# Mutating a minibinder against a spider mite cystatin-domain protein

The starting design was a 72-residue minibinder with two helices joined by a loop. Its target was a cystatin domain-containing protein from the spider mite Tetranychus urticae. Every structure and binding outcome described here was predicted by computation, not measured.

Target sequence: MKFLMIAVCLFGAAWSAVPFEPIEGAWSSNSVDDPLVAELAAKGLDYENRYGNSFYYKKLITIKEARIQAAKPYGVNHEVKLLIGQTDCAKWNVNATSCEVSPNAIPELCTYVTWVSPDLHWRELTQASCESAE

Starting binder sequence: QNEENKRRIKIIKQEMQIAQEMEEILDEMFDELKESGEMNEELFKIFQVLEAKIYKKMKQLRKEYLEYAANQ

Backbone model:
Amino acid sequence: MKFLMIAVCLFGAAWSAVPFEPIEGAWSSNSVDDPLVAELAAKGLDYENRYGNSFYYKKLITIKEARIQAAKPYGVNHEVKLLIGQTDCAKWNVNATSCEVSPNAIPELCTYVTWVSPDLHWRELTQASCESAE
Amino acid sequence: QNEENKRRIKIIKQEMQIAQEMEEILDEMFDELKESGEMNEELFKIFQVLEAKIYKKMKQLRKEYLEYAANQ
Repeated sequence: MKFLMIAVCLFGAAWSAVPFEPIEGAWSSNSVDDPLVAELAAKGLDYENRYGNSFYYKKLITIKEARIQAAKPYGVNHEVKLLIGQTDCAKWNVNATSCEVSPNAIPELCTYVTWVSPDLHWRELTQASCESAE
Repeated sequence: QNEENKRRIKIIKQEMQIAQEMEEILDEMFDELKESGEMNEELFKIFQVLEAKIYKKMKQLRKEYLEYAANQ
């Protein structure tokens, strides 16, 4: 038992460059009227229309919430919560100006988190989820 | 070792630029097909697959970037 504990300590000491786990910051409110929030909302909606399971095109009803958080180890996380509605138009062949949210559509509340790095001009959607907004 | 990390970060930034340009080209092709009325469900799915491959590469590059940048 003693020699086993000594061997573990020696191997642990050889592990000298273990990185620290950074702690992400708290979420703070951001304005839904911020131009960047509008851009990230458009990216989230585009992701939903390209990769979502619906046959039909979906449109933004409103931006419900925007939040910001310092990310680990670098960058900033932007969260947008979108209220979106399904149309009756096929998503691959739609004129967005002539296509309207279906009156029978149940709105969805979709949350999209985008990691932003100002020094790289780099944006990456890291989380996407939707739930019914009944 | 610090110089190697700087070199790898430079390569990652170049690869990310290329991936972003490829995504832009695919978006332009998609929009042209949609505007011309030539887009259909099968083509739409092909674009989904191609963009998913680029998106996966971009996620890998971000992961690598964060690893090397944290060691500077």

The second helix supplied most of the interface. Near its beginning, binder Glu41 and Phe44, along with Met39 from the loop, lay against target Trp92. Binder Asp27 and Glu51 formed salt bridges with target Arg50. Farther along, binder Ile12, Met16, Leu61, Arg62 and Tyr65 surrounded target Trp122, and the helix ended beside the target loop carrying Pro73 and Tyr74.

Each new design was built from and compared with the reference, the best design up to that point.

## Phe44→Tyr and Ala70→Leu

Phe44→Tyr with Ala70→Leu ranked worse than the starting design. In the binder's second helix, Phe44 had rested against target Arg50, Lys91 and Trp92, and Ala70 against target Pro73. Both mutations added bulk at existing contacts, which may have crowded them, but the complex was predicted too uncertainly to tell.

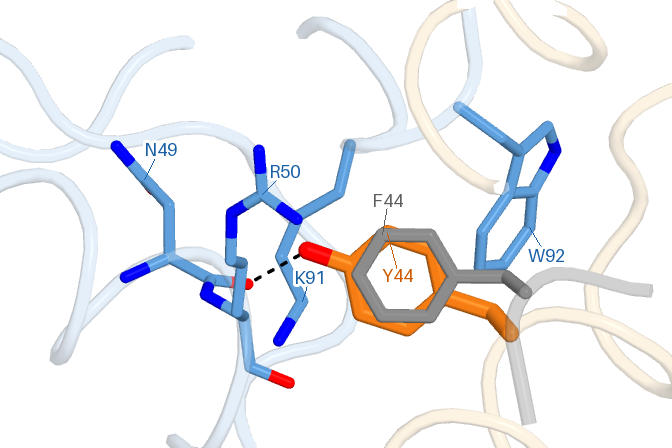
Binder Phe44→Tyr beside target Asn49, Arg50, Lys91 and Trp92, with the old side chain gray, the new one orange and target residues blue. The close-ups each come from a single predicted structure, whose polar contacts are dashed; the text goes by what most predictions agree on, which may be fewer bonds.

## Phe30→Glu and Gln48→Ala

With Phe30→Glu and Gln48→Ala, the modelled interaction got much stronger. On the first helix, binder Phe30 had only grazed target Arg50, whereas the negatively charged glutamate formed a salt bridge with it. On the second, Gln48 had leaned on Arg50 and hydrogen-bonded to its backbone; Ala48 instead made a backbone hydrogen bond to target Tyr51. The binder resettled, bringing its Ala52 against that tyrosine. Charge pairing and a closer fit could both have helped. This design became the reference.

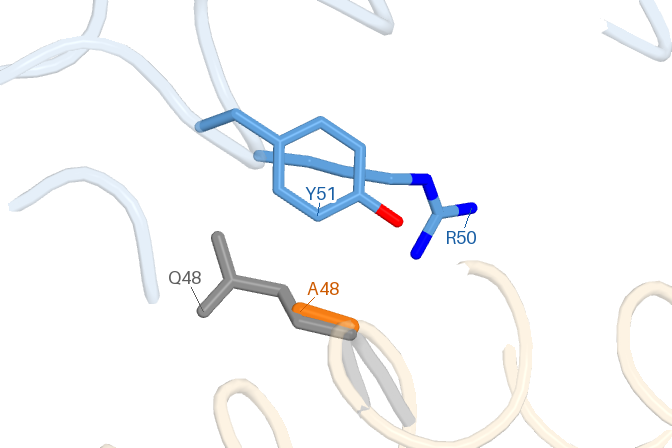
Binder Gln48→Ala near target Arg50 and Tyr51, with the old binder overlaid on the new pose.

## Glu30→Thr and Tyr55→Val

The calculation strongly disfavored Glu30→Thr with Tyr55→Val. Short, neutral threonine lost the salt bridge to target Arg50, and valine scarcely reached target Tyr51, which the binder's Tyr55 ring had covered. The binder moved, also losing the Ala48 hydrogen bond and the contact of Ile12 with target Trp122. Either mutation could have been responsible.

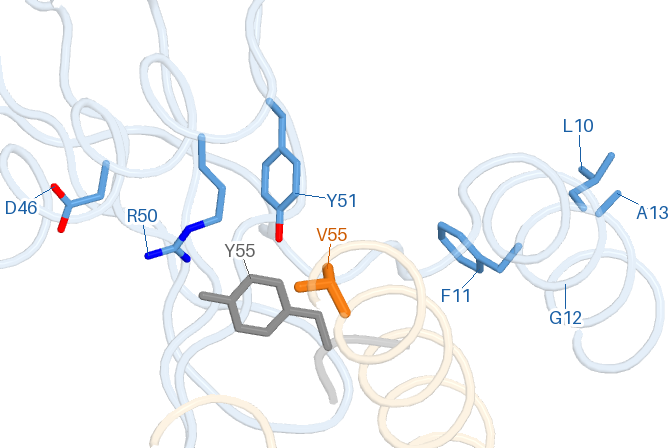
Binder Tyr55→Val near target Asp46, Arg50 and Tyr51.

## Glu23→Asp, Glu41→Arg and Ala69→Gly

Glu23→Asp, Glu41→Arg and Ala69→Gly together scored below the reference. Binder position 23 stayed clear of the target, and position 41 still touched target Trp92 despite the charge reversal. Gly69 replaced alanine's packing against target Tyr74 with a backbone hydrogen bond. Glycine tends to weaken helices, a possible cost here, though the contacts gave no clear explanation.

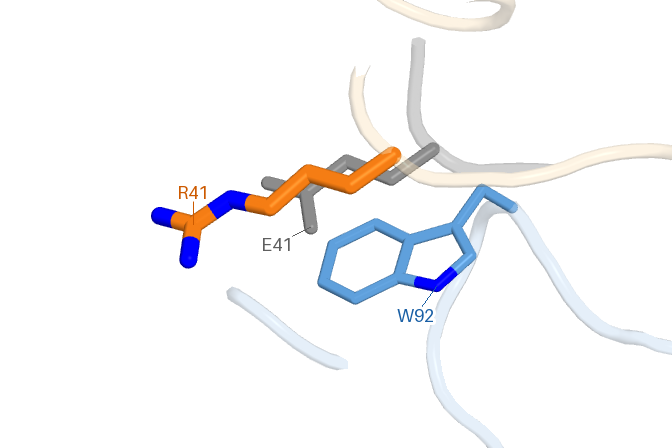
Binder Glu41→Arg beside target Trp92.

## Glu23→Tyr, Glu28→Lys and Arg62→Leu

The design carrying Glu23→Tyr, Glu28→Lys and Arg62→Leu ranked much worse, and no reliable binding arrangement emerged. Neither binder glutamate had made a consistent contact. Arg62, however, had lain against target Trp115 and formed a salt bridge with target Glu124. Leucine can offer hydrophobic surface but no charge, making it the likeliest suspect.

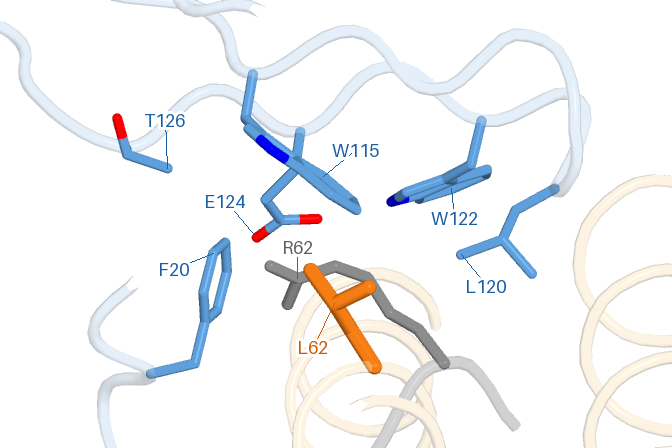
Binder Arg62→Leu near target Trp115, Trp122 and Glu124.

## Ala52→Gly, Leu61→Ala and Arg62→Pro

Combining Ala52→Gly, Leu61→Ala and Arg62→Pro made the modelled interaction far weaker. Gly52 kept the backbone hydrogen bond to target Tyr51 but lost the packing, and Ala61 gave up a marginal contact with target Trp122. Pro62 touched Trp122 but could not pair with target Glu124. The binder shifted, its Ile12 and Tyr65 leaving Trp122. Glycine and proline may also have destabilized the second helix.

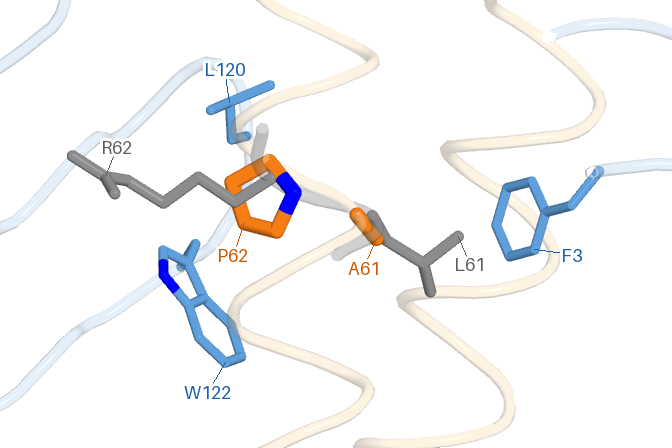
Binder Arg62→Pro and Leu61→Ala near target Leu120 and Trp122, with the old binder superimposed on the new pose.

## Ala48→Val, Ala52→Phe and Tyr55→Phe

Ala48→Val, Ala52→Phe and Tyr55→Phe left the ranking about level, so the reference was retained. Val48 met target Tyr51 through packing instead of a hydrogen bond, while Phe52 preserved both of alanine's interactions with it. As the binder shifted, Phe55 lay against target Tyr47 instead of Tyr51. This aromatic patch apparently accommodated larger hydrophobic groups without rewarding them.

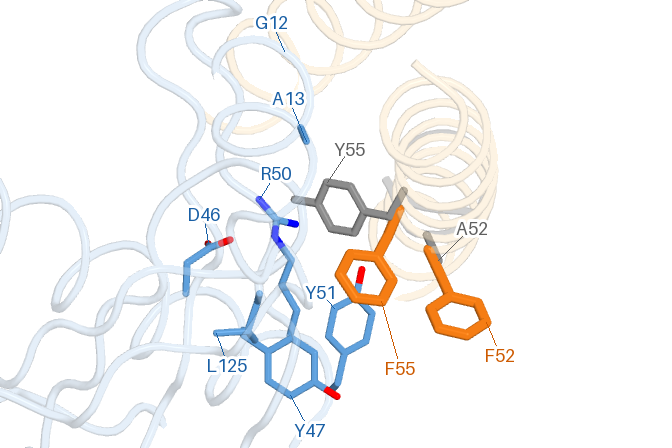
Binder Tyr55→Phe and Ala52→Phe near target Tyr47, Arg50 and Tyr51.

## Met16→Ile, Ala48→Leu and Ala52→Leu

Met16→Ile, Ala48→Leu and Ala52→Leu scored far below the reference. Binder Ile16 maintained the contact with target Trp122, but both backbone hydrogen bonds to target Tyr51 disappeared. Leu48 lay against target Arg50, and Leu52 only brushed the tyrosine. Since valine and phenylalanine had been tolerated at these positions, the leucines' shape may have mattered more than added size alone.

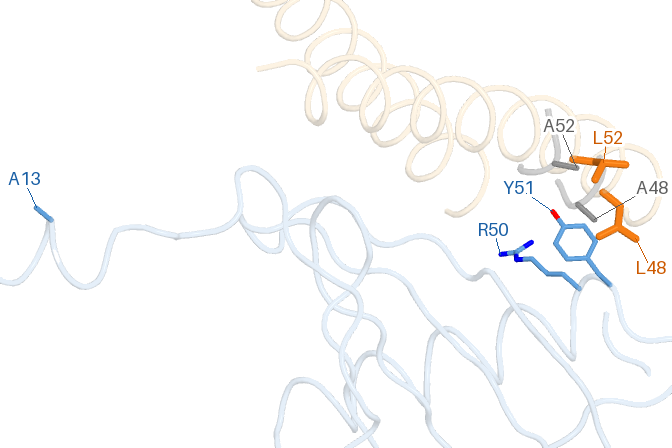
Binder Ala48→Leu and Ala52→Leu beside target Arg50 and Tyr51.

## Gln20→Phe and Glu23→Phe

Two first-helix mutations, Gln20→Phe and Glu23→Phe, were heavily disfavored. Binder Gln20 had hydrogen-bonded to the backbone of target His121. Its replacement touched target Phe3 and Trp122, while binder Phe23 found no lasting partner. The binder moved, and its Lys13 gained a salt bridge to target Asp119. These additions apparently did not offset the lost hydrogen bond or the extra exposed hydrophobic surface.

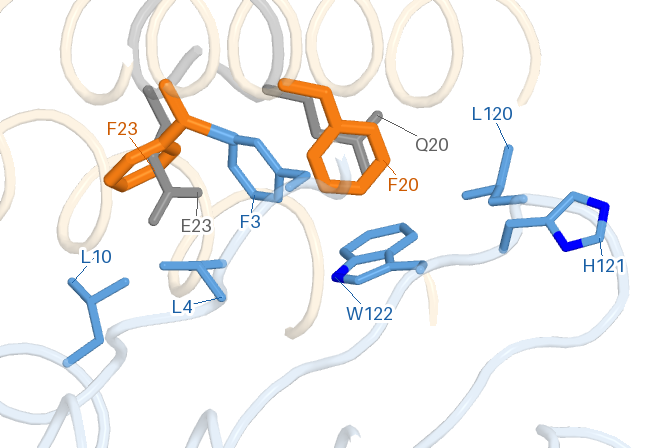
Binder Gln20→Phe and Glu23→Phe near target Phe3, His121 and Trp122.

## Ile12→Ala, Ala52→Glu and Leu66→Trp

The modelled interaction weakened sharply with Ile12→Ala, Ala52→Glu and Leu66→Trp. Binder Ala12 retained little of isoleucine's contact with target Trp122, whereas Glu52 kept the interactions with target Tyr51. Binder Leu66 had fitted among target Phe20, Pro73 and Trp115; the larger tryptophan met Glu21, Pro22 and Pro73 instead. Poorer packing against the two target tryptophans was a plausible cause.

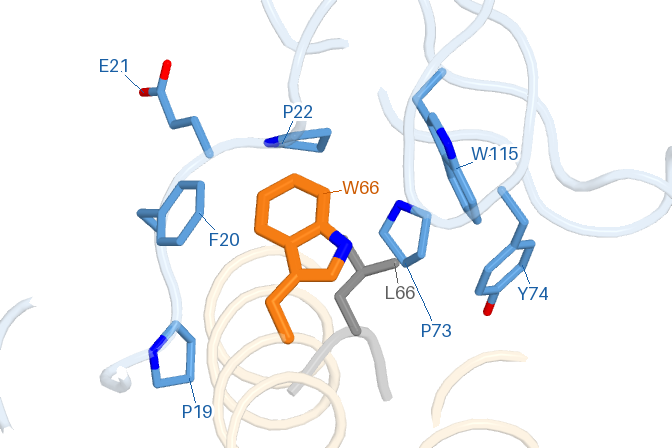
Binder Leu66→Trp near target Phe20, Glu21, Pro22, Pro73 and Trp115.

## Phe44→Trp and Leu66→Asn

Phe44→Trp with Leu66→Asn ranked far below the reference. Binder Trp44 kept phenylalanine's partners and added target Asn49, but polar Asn66 retained only target Pro73, losing Phe20 and Trp115. In the altered pose, binder Ile12 and Tyr65 left target Trp122 as Gln20 and Met58 reached it. Both replacements of Leu66 had lost the Trp115 contact, suggesting that leucine suited this hydrophobic site.

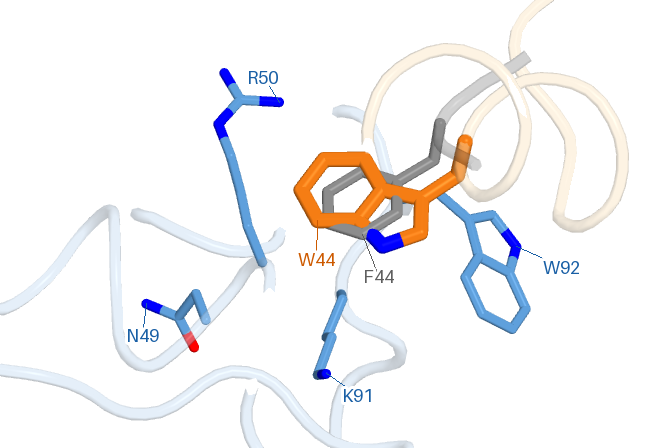
Binder Phe44→Trp among target Asn49, Arg50, Lys91 and Trp92.

## Glu51→Gln and Ala69→Leu

The calculation favored Glu51→Gln with Ala69→Leu. In the reference, binder Glu51 had rested against target Arg50 without its original salt bridge; neutral glutamine only skimmed target Arg50 and Tyr51. Leu69 kept alanine's contact with target Tyr74, and the binder shifted. Leucine may have offered that ring more hydrophobic surface, but the contacts did not establish the source of the gain. Both mutations entered the reference.

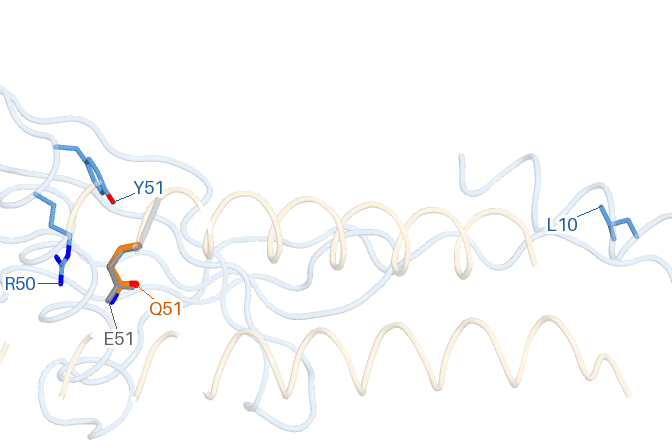
Binder Glu51→Gln beside target Arg50 and Tyr51.

## Ile12→Val, Met16→Lys and Met58→Lys

With Ile12→Val, Met16→Lys and Met58→Lys, the design ranked worse. Binder Val12 no longer held target Trp122, although Lys16 still did. Lys58 made fuller contact with target Glu124 than methionine had, without forming a salt bridge. The binder repositioned, gaining some contacts but losing the Gln20 hydrogen bond and the packing of Lys59 against target Glu124. No single mutation could be blamed.

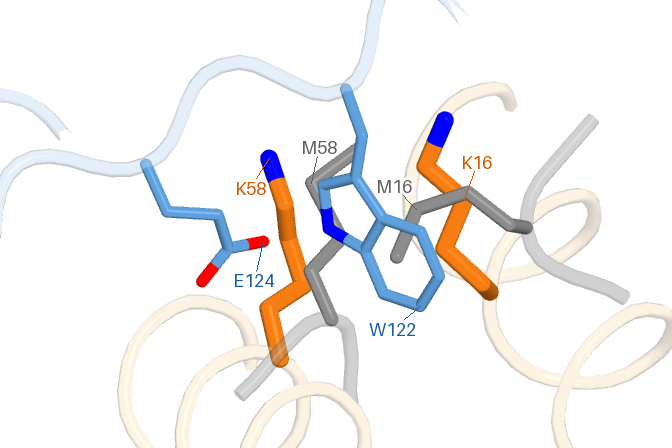
Binder Met16→Lys and Met58→Lys near target Trp122 and Glu124.

## Glu41→Tyr and Tyr65→Arg

Glu41→Tyr and Tyr65→Arg produced a much weaker modelled interaction. Binder Tyr41 stayed against target Trp92. Arg65 kept the contacts with target Tyr74 and Trp122 and added a hydrogen bond to Tyr74, but binder Lys59 lost its salt bridge to target Glu124. That loss may have contributed, as may exchanging a ring for a flexible, charged chain among aromatic neighbors.

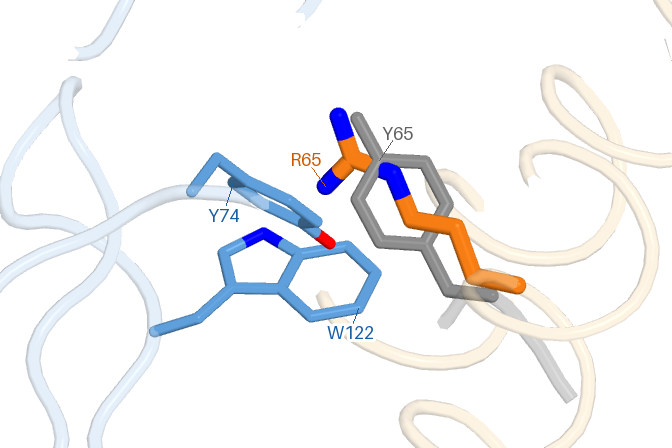
Binder Tyr65→Arg beside target Tyr74 and Trp122.

## Met16→Lys, Tyr65→Phe and Leu69→Val

Met16→Lys, Tyr65→Phe and Leu69→Val scored above the reference. Binder Lys16 stayed against target Trp122 and added a hydrogen bond to the backbone of target Leu120, a dual role suited to lysine's long hydrocarbon stem and polar tip. Phe65 added Leu120 to its contacts with target Tyr74 and Trp122, while Val69 lay against target Pro73 instead of Tyr74. Binder Met58, Leu61 and Arg62 also closed in on Trp122.

Fuller packing around that tryptophan probably helped. Lys16 had also appeared in a disfavored design, so the credit belonged to the combination, which became the reference.

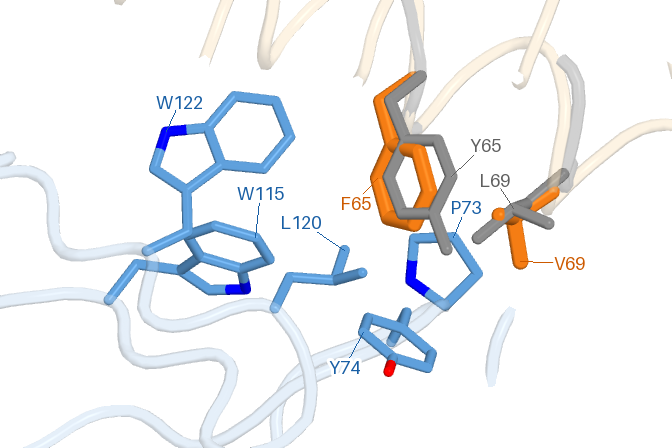
Binder Tyr65→Phe and Leu69→Val near target Pro73, Tyr74, Leu120 and Trp122.

## Ala52→Phe and Tyr55→Phe

Ala52→Phe and Tyr55→Phe made little difference to the ranking, and the reference stood. Binder Phe52 again preserved the interactions with target Tyr51, and Phe55 again switched to target Tyr47. Binder Gln51 gained packing against target Arg50, while Ala48 lost its hydrogen bond. These exchanges seemed to balance out.

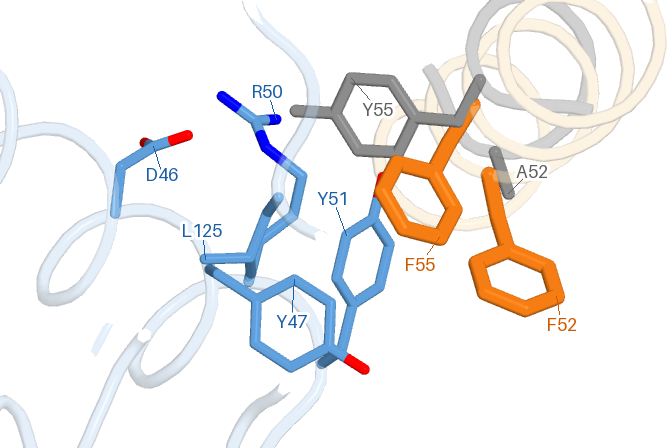
Binder Tyr55→Phe and Ala52→Phe near target Asp46, Tyr47 and Tyr51.

## Asp31→Leu, Leu43→Arg and Ala48→Val

The design with Asp31→Leu, Leu43→Arg and Ala48→Val was strongly disfavored, and its placement on the target was uncertain. Binder Ala48 had hydrogen-bonded to target Tyr51, while Asp31 and Leu43 had made no consistent contact. Valine at 48 had been tolerated in another combination, so the other mutations may have disturbed the binder's own fold, though this remained conjecture.

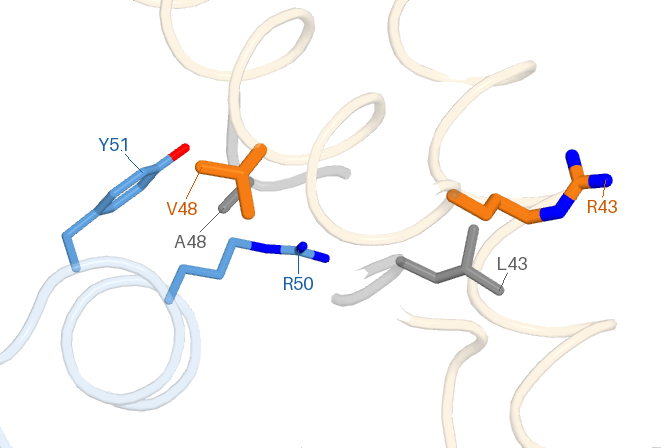
Binder Ala48→Val and Leu43→Arg with target Arg50 and Tyr51, the variant overlaid on the earlier design's pose.

## The final design

The best design overall was the reference established by Met16→Lys, Tyr65→Phe and Leu69→Val. Relative to the start, it carried Met16→Lys, Phe30→Glu, Gln48→Ala, Glu51→Gln, Tyr65→Phe and Ala69→Val. It ranked far better than the starting design, and its interface was predicted with confidence.

Final binder sequence: QNEENKRRIKIIKQEKQIAQEMEEILDEMEDELKESGEMNEELFKIFAVLQAKIYKKMKQLRKEFLEYVANQ

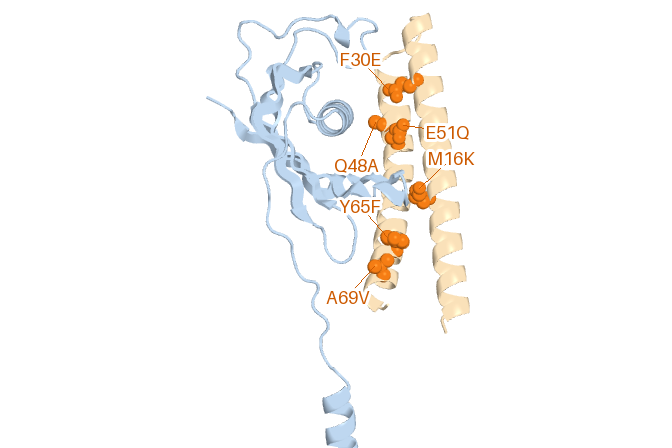
The final complex, with the target pale blue, the binder pale orange and side chains differing from the start shown as orange spheres.

## What the predictions favored

Because mutations always came in groups, the preferences at individual positions were inferences.

Around target Trp122, the predictions favored a close enclosure by binder Lys16, Met58, Leu61, Arg62 and Phe65, with Lys16 and Gln20 hydrogen-bonding to the neighboring target backbone. They also favored complementary charges: acidic binder residues at 27 and 30 for target Arg50, and basic ones at 59 and 62 for target Glu124.

At target Tyr51, the favored arrangement preserved a backbone hydrogen bond from binder position 52, with a small residue at 48 and an aromatic at 55. Binder Phe44 suited target Lys91 and Trp92, Leu66 suited target Pro73 and Trp115, and leucine or valine at 69 suited the target's Pro73–Tyr74 loop.

The calculations argued against designs that replaced binder Gln20, Arg62 or Leu66, shortened Ile12, enlarged Phe44, put leucines at 48 and 52, removed the ring at 55 or 65, or introduced glycine or proline into the second helix.